Student: The target is yeast tubulin-specific chaperone A: MPPSTLEIKVNAIKRLTKERGIYAQEVKDQQAQVQALKDQDADVYEIKKQEEVLEEGQRMIPELEDKIATHRQALKEYLETYSGDEDVTEAKELVA

The starting nanobody, numbered sequentially rather than by antibody convention, is: QVQLQESGGGTVQPGGSLKLSCSAAPEFDLRMFSLGWFRQAPGQEREFVAGISAVGGDTYYADSVKGRFTISRDNAMNAVYLQMNSVKAEDTAVYYCAARTLFKRRWVPSEFLYWGQGTQVTVSS

Predicted starting complex, target first:
Amino acid sequence: MPPSTLEIKVNAIKRLTKERGIYAQEVKDQQAQVQALKDQDADVYEIKKQEEVLEEGQRMIPELEDKIATHRQALKEYLETYSGDEDVTEAKELVA
Amino acid sequence: QVQLQESGGGTVQPGGSLKLSCSAAPEFDLRMFSLGWFRQAPGQEREFVAGISAVGGDTYYADSVKGRFTISRDNAMNAVYLQMNSVKAEDTAVYYCAARTLFKRRWVPSEFLYWGQGTQVTVSS
Repeated sequence: MPPSTLEIKVNAIKRLTKERGIYAQEVKDQQAQVQALKDQDADVYEIKKQEEVLEEGQRMIPELEDKIATHRQALKEYLETYSGDEDVTEAKELVA
Repeated sequence: QVQLQESGGGTVQPGGSLKLSCSAAPEFDLRMFSLGWFRQAPGQEREFVAGISAVGGDTYYADSVKGRFTISRDNAMNAVYLQMNSVKAEDTAVYYCAARTLFKRRWVPSEFLYWGQGTQVTVSS
């Protein structure tokens, strides 16, 4: 059974929020790994490679935040004209 | 909710070709993930087939498929593909599309966050 429009919008925000948390934690872990490699004077090529991974992950955070904001606004607008019979409690909490 | 959907499975003769597709709805943006194809034959563990990284688009292959299979992604279509050439009987399996964050580095099932439902590939005369 396909999800409703409300379900799609709610689930997208929940998924993106979870992903932001995962990336945020992984950025912290990668920062510590890069520092550990520097502290042990690891191969310069390996350090540079890990720094590039860190920088890419750091760029993902603002993109996730922008997507969350866009989806929250779309859900807020959708709720303004919603006339269905689905429970909108969680949706309202997400846009509060 | 399943975010990844495989298609393109079926029966193919040995030596033949088949192209698998994996797509996601636009709200599930595949550009943010490294993507992989895994396969599982009956009674066996899920094994890595091919992967493509989020950063740089580097590709990786299991030794058993190198030179025969090609992974690619199409960001405009929000999809990843597996071109299977010169297929062999041992390629018979259910093929799964999976996604992981870019920080995970191993191509093993435990590092993947999202999985499709799988598509059957059968290599037979």

Where do they meet?

Tutor: On a helical face of the target. Binder CDR1 lies against target Arg15, Glu19, Met60 and Lys67, while CDR3 covers target Tyr23, Glu26, Val27 and Val53. All structures and effects here are computed, and none is experimentally confirmed. Each mutant is made from the incumbent, the best binder so far, and compared with it.

Student: Would methionine 32 to phenylalanine, phenylalanine 103 to leucine and leucine 113 to lysine loosen its grip?

Tutor: Yes, sharply, by prediction. Met32 in CDR1 touches target Met60 and Leu64; in CDR3, Phe103 covers target Tyr23 and Val27, and Leu113 grazes target Ile22. The mutant has no reliable placement, so blame is unclear.

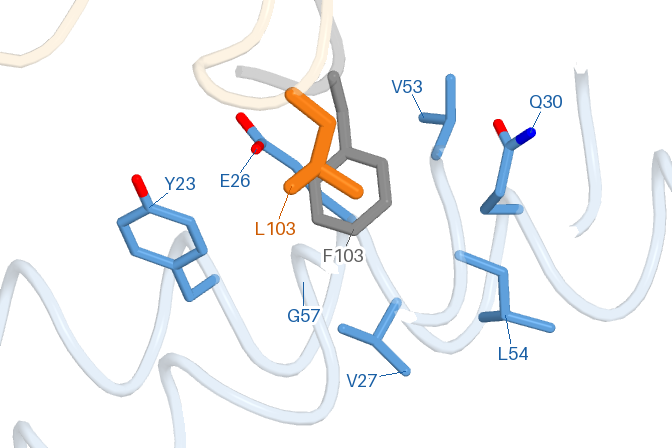
Phenylalanine 103 to leucine near target Tyr23, Val27 and Val53, with the old side chain gray, the new orange and target residues blue. Each close-up shows one of several predicted models, with close polar atoms joined by dashes; some don't hold up in repeat predictions, and the text doesn't count them.

Student: True or false: threonine 101 to alanine, phenylalanine 103 to tyrosine and arginine 105 to tyrosine favor binding.

Tutor: False; predicted binding falls steeply. Alanine cannot keep Thr101's hydrogen bond to target Glu26, and Arg105's bonds to target Gln30 and Gln50 are also at stake. How this altered CDR3 sits is uncertain.

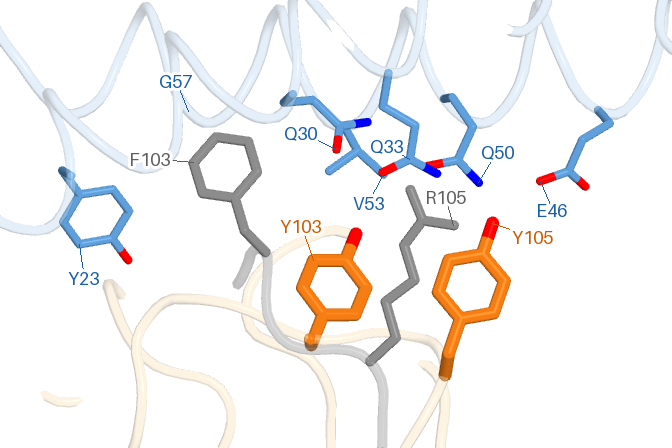
Phenylalanine 103 and arginine 105 to tyrosine, overlaid on the earlier pose near target Tyr23, Gln30 and Gln50.

Student: Which way do serine 53 to threonine and arginine 105 to histidine move binding?

Tutor: Upward, the predictions say, giving a new incumbent. Position 53 in CDR2 makes no steady contact either way, and His105 loses arginine's hydrogen bonds. The contacts don't explain the gain.

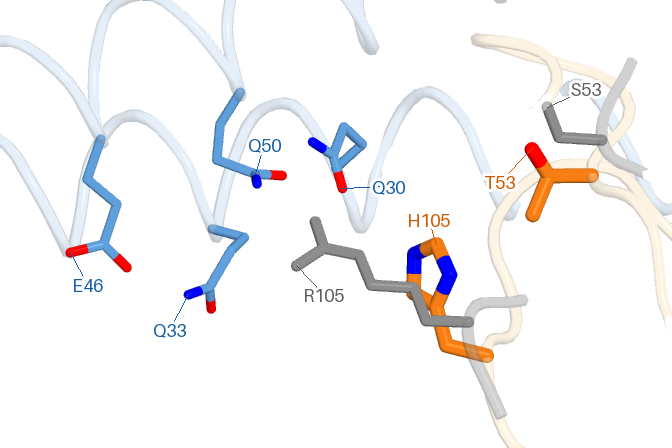
Arginine 105 to histidine and serine 53 to threonine, with target Gln30 and Gln50.

Student: Are histidine 105 to glutamine and glutamate 111 to aspartate favorable?

Tutor: They look neutral for predicted binding, so the incumbent stays. Gln105 gains a hydrogen bond to target Gln50, while position 111 in CDR3 remains out of steady contact. An added bond guarantees nothing.

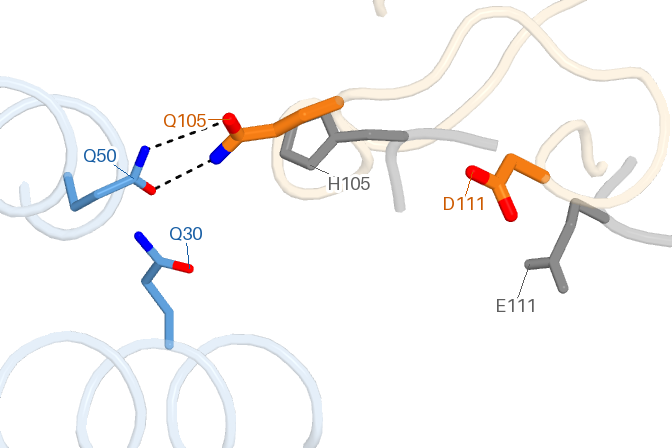
Histidine 105 to glutamine and glutamate 111 to aspartate, with target Gln30 and Gln50.

Student: Beneficial, detrimental or neutral: phenylalanine 28 to histidine with phenylalanine 33 to glutamine?

Tutor: Strongly detrimental, as modelled. These CDR1 rings rest against target Arg15 and Glu19 respectively. No dependable complex emerges; perhaps polar replacements cover those long side chains poorly.

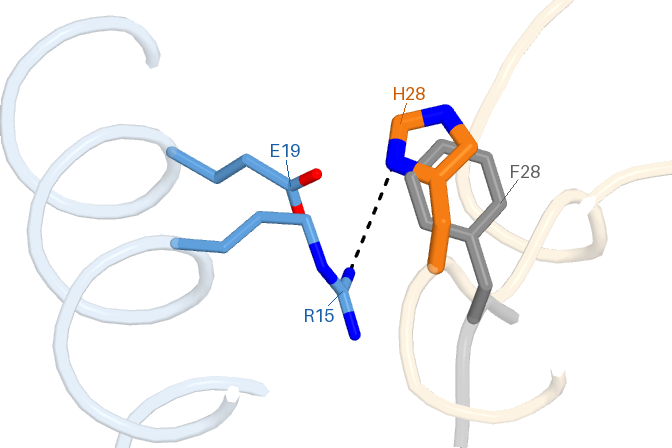
Phenylalanine 28 to histidine beside target Arg15 and Glu19.

Student: Would histidine 105 to glutamine with proline 109 to glutamate cost grip?

Tutor: Yes, a great deal is predicted to go. Neither position has steady contacts before or after, but binder Thr101 stops packing against target Glu26. Since Gln105 was tolerated earlier, I suspect the rigid proline helps shape CDR3.

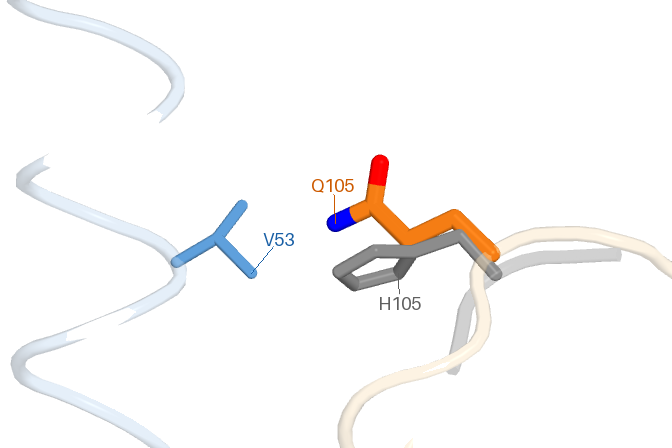
Histidine 105 to glutamine near target Val53, with the old binder overlaid on the new pose.

Student: Is it true that aspartate 29 to leucine, threonine 101 to serine and phenylalanine 103 to tyrosine help?

Tutor: No, computed binding is far weaker, with no trustworthy pose. Leucine cannot form the salt bridge from CDR1's Asp29 to target Lys67, serine offers target Tyr23 less surface, and tyrosine brings a hydroxyl toward a largely nonpolar patch. Any could matter.

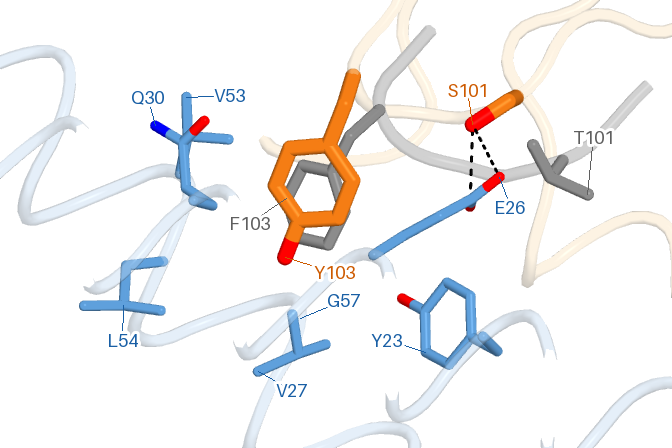
Phenylalanine 103 to tyrosine and threonine 101 to serine near target Tyr23, Glu26 and Val27.

Student: Where does binding go with phenylalanine 28 to glutamate and methionine 32 to leucine?

Tutor: Downward, by prediction. Glu28 gains a salt bridge to target Arg15 but approaches the like charge of target Glu19. Leu32 keeps target Met60 and its backbone bond to target Tyr23, but no longer packs against that ring. Binder Asp29 also loses target Lys67. The costs apparently outweigh the gains.

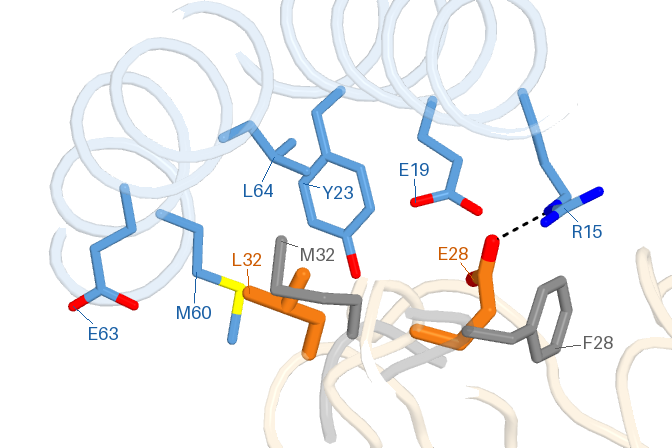
Methionine 32 to leucine and phenylalanine 28 to glutamate near target Arg15, Glu19, Tyr23 and Met60.

Student: Are leucine 102 to arginine and leucine 113 to proline favorable or unfavorable?

Tutor: Very unfavorable in the model, which cannot place the mutant convincingly. Leu102 in CDR3 nestles against target Tyr23 and Met60, where a charge may fit badly. Proline could also distort the loop.

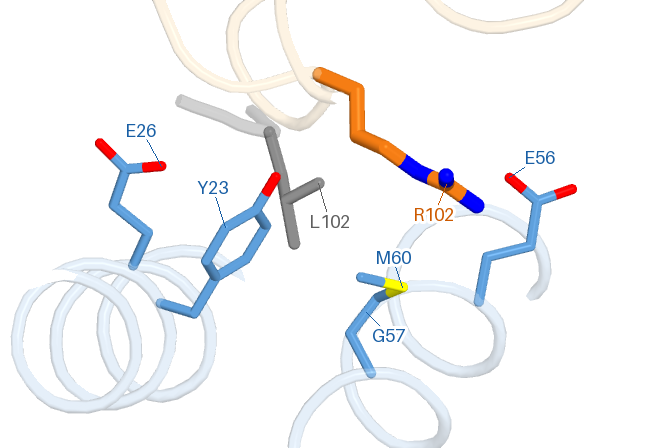
Leucine 102 to arginine near target Tyr23, Glu56 and Met60.

Student: How would you label methionine 32 to leucine with phenylalanine 103 to histidine?

Tutor: Highly detrimental to predicted binding. The earlier Leu32 mutant still docked, whereas this one has no clear pose. That suggests polar histidine suits target Val27, Val53 and Leu54 less than Phe103 does.

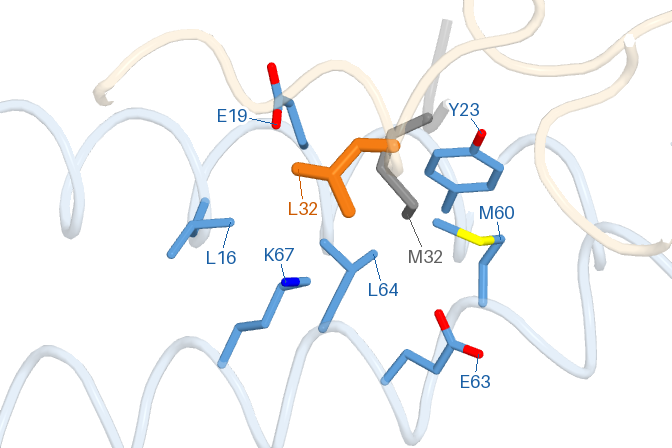
Methionine 32 to leucine near target Tyr23, Met60 and Leu64.

Student: Would phenylalanine 33 to asparagine and glycine 56 to serine weaken the hold?

Tutor: Yes, the modelled hold weakens greatly, and the arrangement is unresolved. Asparagine removes the ring against target Glu19. Binder Gly56 in CDR2 bonds through its backbone to target Glu56, possibly in a geometry serine disfavors.

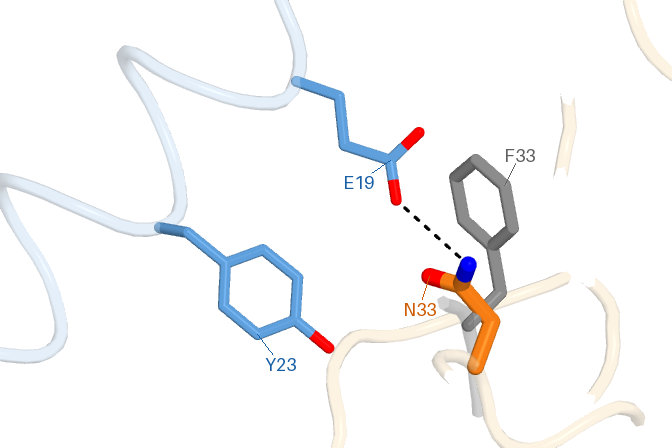
Phenylalanine 33 to asparagine beside target Glu19 and Tyr23.

Student: True or false: arginine 31 to tyrosine, lysine 104 to serine and tyrosine 114 to serine improve binding.

Tutor: False; it is expected to suffer badly. Arg31 in CDR1 pairs with target Glu63, though near positive target Lys67. In CDR3, Lys104 brushes target Glu26, and Tyr114 touches target Arg15 and bonds to target Glu19. Without a credible pose, these possible losses are inseparable.

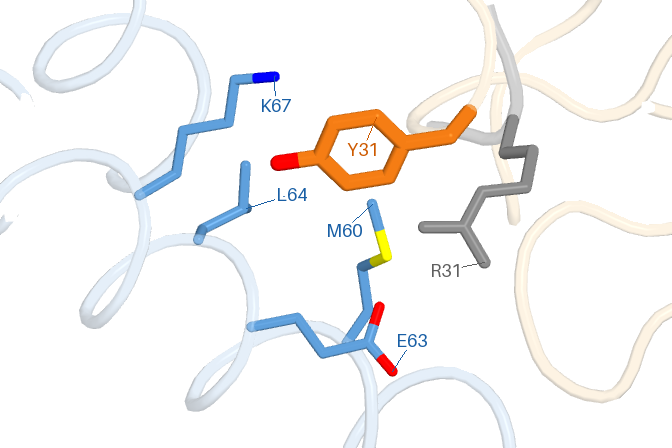
Arginine 31 to tyrosine near target Glu63 and Lys67.

Student: Which direction for valine 55 to isoleucine, leucine 102 to phenylalanine and tyrosine 114 to leucine?

Tutor: Far downward, as computed, with no settled complex. Val55 in CDR2 touches target Val53 and Glu56. Extra bulk there or at 102 may crowd the interface, and Leu114 cannot keep tyrosine's hydrogen bond.

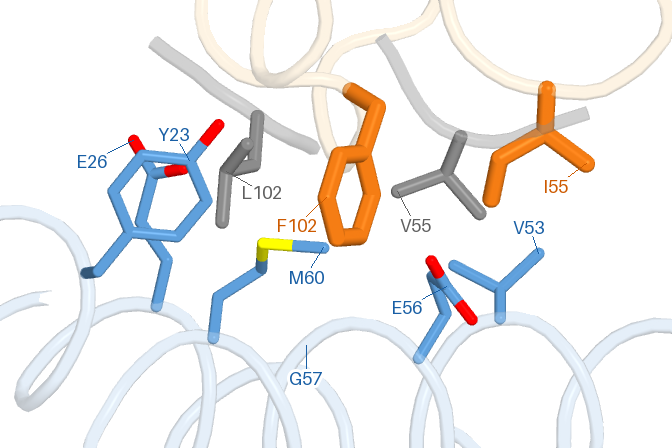
Leucine 102 to phenylalanine and valine 55 to isoleucine near target Tyr23, Val53, Glu56 and Met60.

Student: Are serine 34 to asparagine, phenylalanine 103 to leucine and histidine 105 to glutamine favorable?

Tutor: Very favorable, by prediction, and this becomes the incumbent. Leu103 gives up target Leu54 and a backbone bond to target Glu26, but reaches target Tyr23. Gln105 bonds to target Gln50 and touches target Val53. Position 34 in CDR1 has no steady contact either way. Leu103 also appeared in the first mutant, so its companions evidently matter.

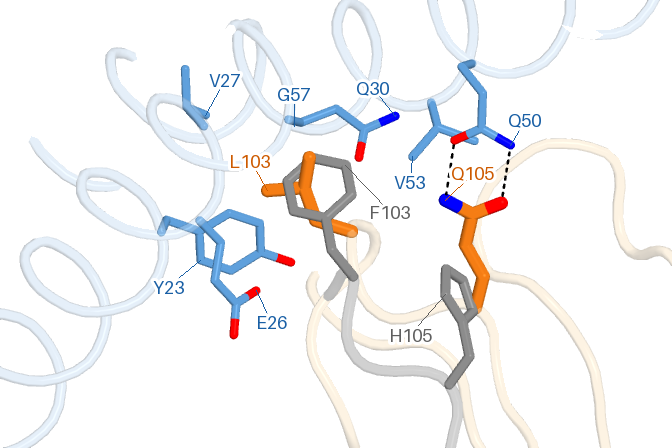
Phenylalanine 103 to leucine and histidine 105 to glutamine near target Tyr23, Val27, Gln50 and Val53.

Student: What label fits leucine 30 to isoleucine with tyrosine 114 to glutamate?

Tutor: Beneficial in the model, and both carry forward. Glu114 trades tyrosine's contacts with target Arg15 and Glu19 for a salt bridge to Arg15, while binder Phe28 shifts onto Glu19. Position 30 in CDR1 makes no steady contact, so the charge pair is the likelier cause, though unproven.

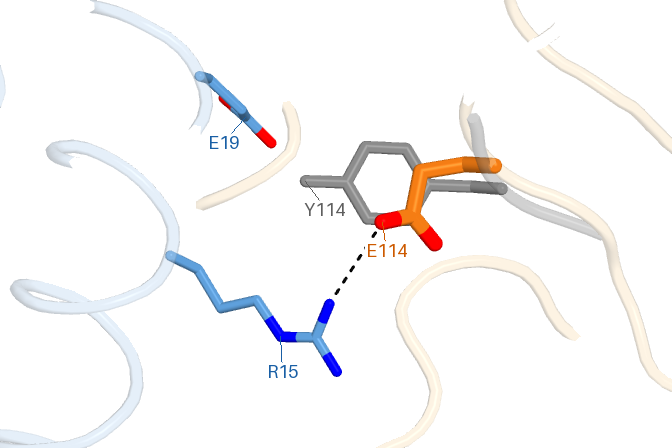
Tyrosine 114 to glutamate beside target Arg15 and Glu19.

Student: Would leucine 103 to phenylalanine, valine 108 to isoleucine and glutamate 114 to tyrosine lose grip?

Tutor: Yes, predicted grip drops heavily. Phe103 regains target Leu54, but Tyr114 forfeits the salt bridge; position 108 in CDR3 stays clear of the target. Undoing two recent mutations suggests that at least one matters.

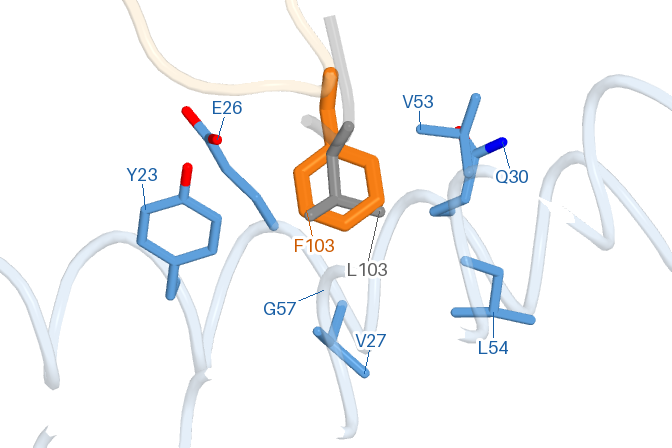
Leucine 103 to phenylalanine near target Tyr23, Val53 and Leu54.

Student: Is it true that threonine 101 to isoleucine and leucine 103 to tyrosine favor binding?

Tutor: No, they are predicted to disfavor it strongly, leaving the docking uncertain. Isoleucine lacks the hydroxyl that bonds to target Glu26, and tyrosine may be too large or polar for leucine's spot.

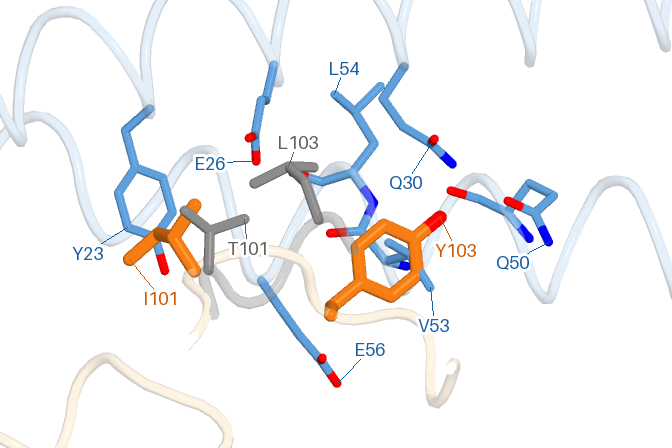
Leucine 103 to tyrosine and threonine 101 to isoleucine, overlaid on the earlier pose near target Tyr23, Glu26 and Val53.

Student: How does binding move with phenylalanine 33 to tyrosine, threonine 101 to lysine and glutamate 114 to aspartate?

Tutor: Steeply down, in the prediction, and no firm pose remains. Lysine may crowd target Tyr23 and Glu26, aspartate may fall short of target Arg15, and Tyr33 adds a hydroxyl near target Glu19.

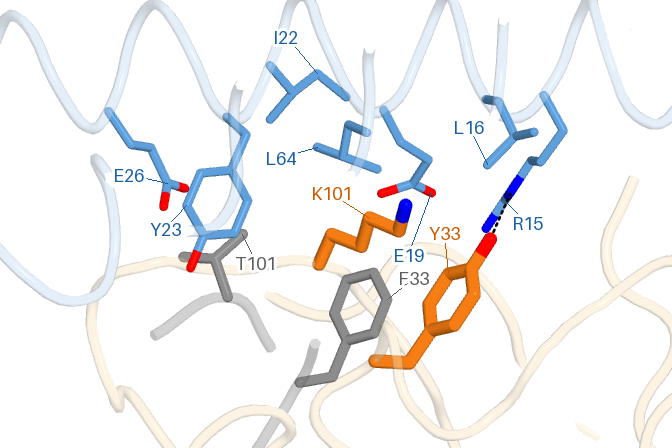
Threonine 101 to lysine and phenylalanine 33 to tyrosine near target Glu19, Tyr23 and Glu26.

Student: Are phenylalanine 33 to isoleucine, leucine 102 to aspartate and leucine 113 to phenylalanine favorable?

Tutor: Markedly unfavorable for computed binding, without a reliable structure. Aspartate would put negative charge where Leu102 touches target Glu56 and Met60. Losing the ring at 33, or adding one near target Ile22, could contribute.

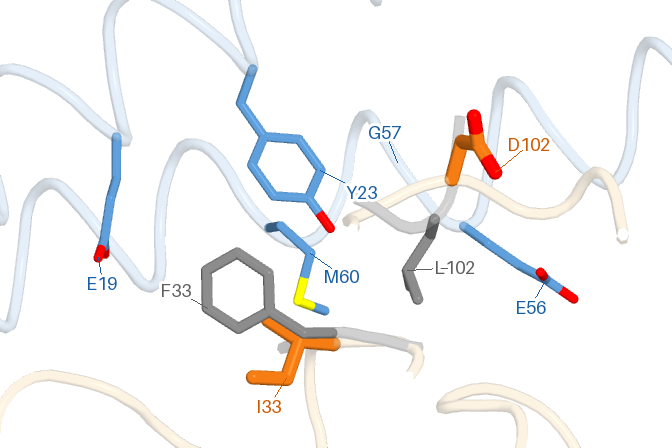
Leucine 102 to aspartate and phenylalanine 33 to isoleucine, overlaid on the earlier pose near target Glu19, Glu56 and Met60.

Student: Which design is best overall?

Tutor: The incumbent carrying Ile30, Asn34, Thr53, Leu103, Gln105 and Glu114, confidently modelled and predicted to bind far better than the start: QVQLQESGGGTVQPGGSLKLSCSAAPEFDIRMFNLGWFRQAPGQEREFVAGITAVGGDTYYADSVKGRFTISRDNAMNAVYLQMNSVKAEDTAVYYCAARTLLKQRWVPSEFLEWGQGTQVTVSS

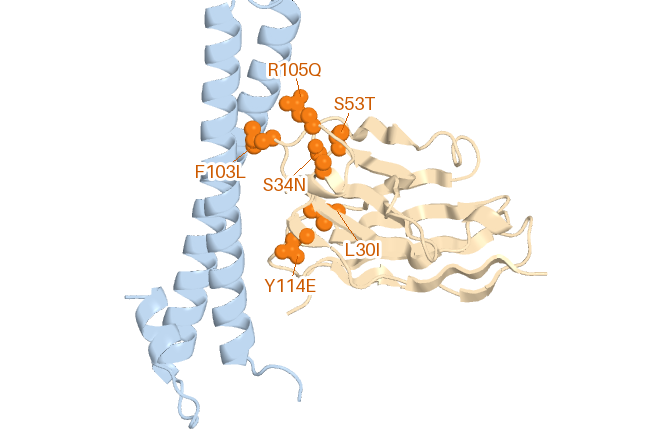
The final complex, target pale blue and binder pale orange, with side chains differing from the start as orange spheres.

Student: What does this target want from a binder?

Tutor: The predictions favor a nonpolar center: binder Leu102 against target Met60, Leu103 over target Tyr23, Val27 and Val53, and flexible Met32 beside target Met60 and Leu64, with phenylalanines at binder 28 and 33 against target Glu19. Around these they favor matched polar partners: binder Thr101 for target Glu26, Gln105 for target Gln50, Asp29 for target Lys67 and Glu114 for target Arg15.

They disfavor charge or extra bulk at binder 102, polar rings at 103, and replacing Thr101, Phe33 or Pro109. Because mutations always came in groups, each single-position preference remains an inference.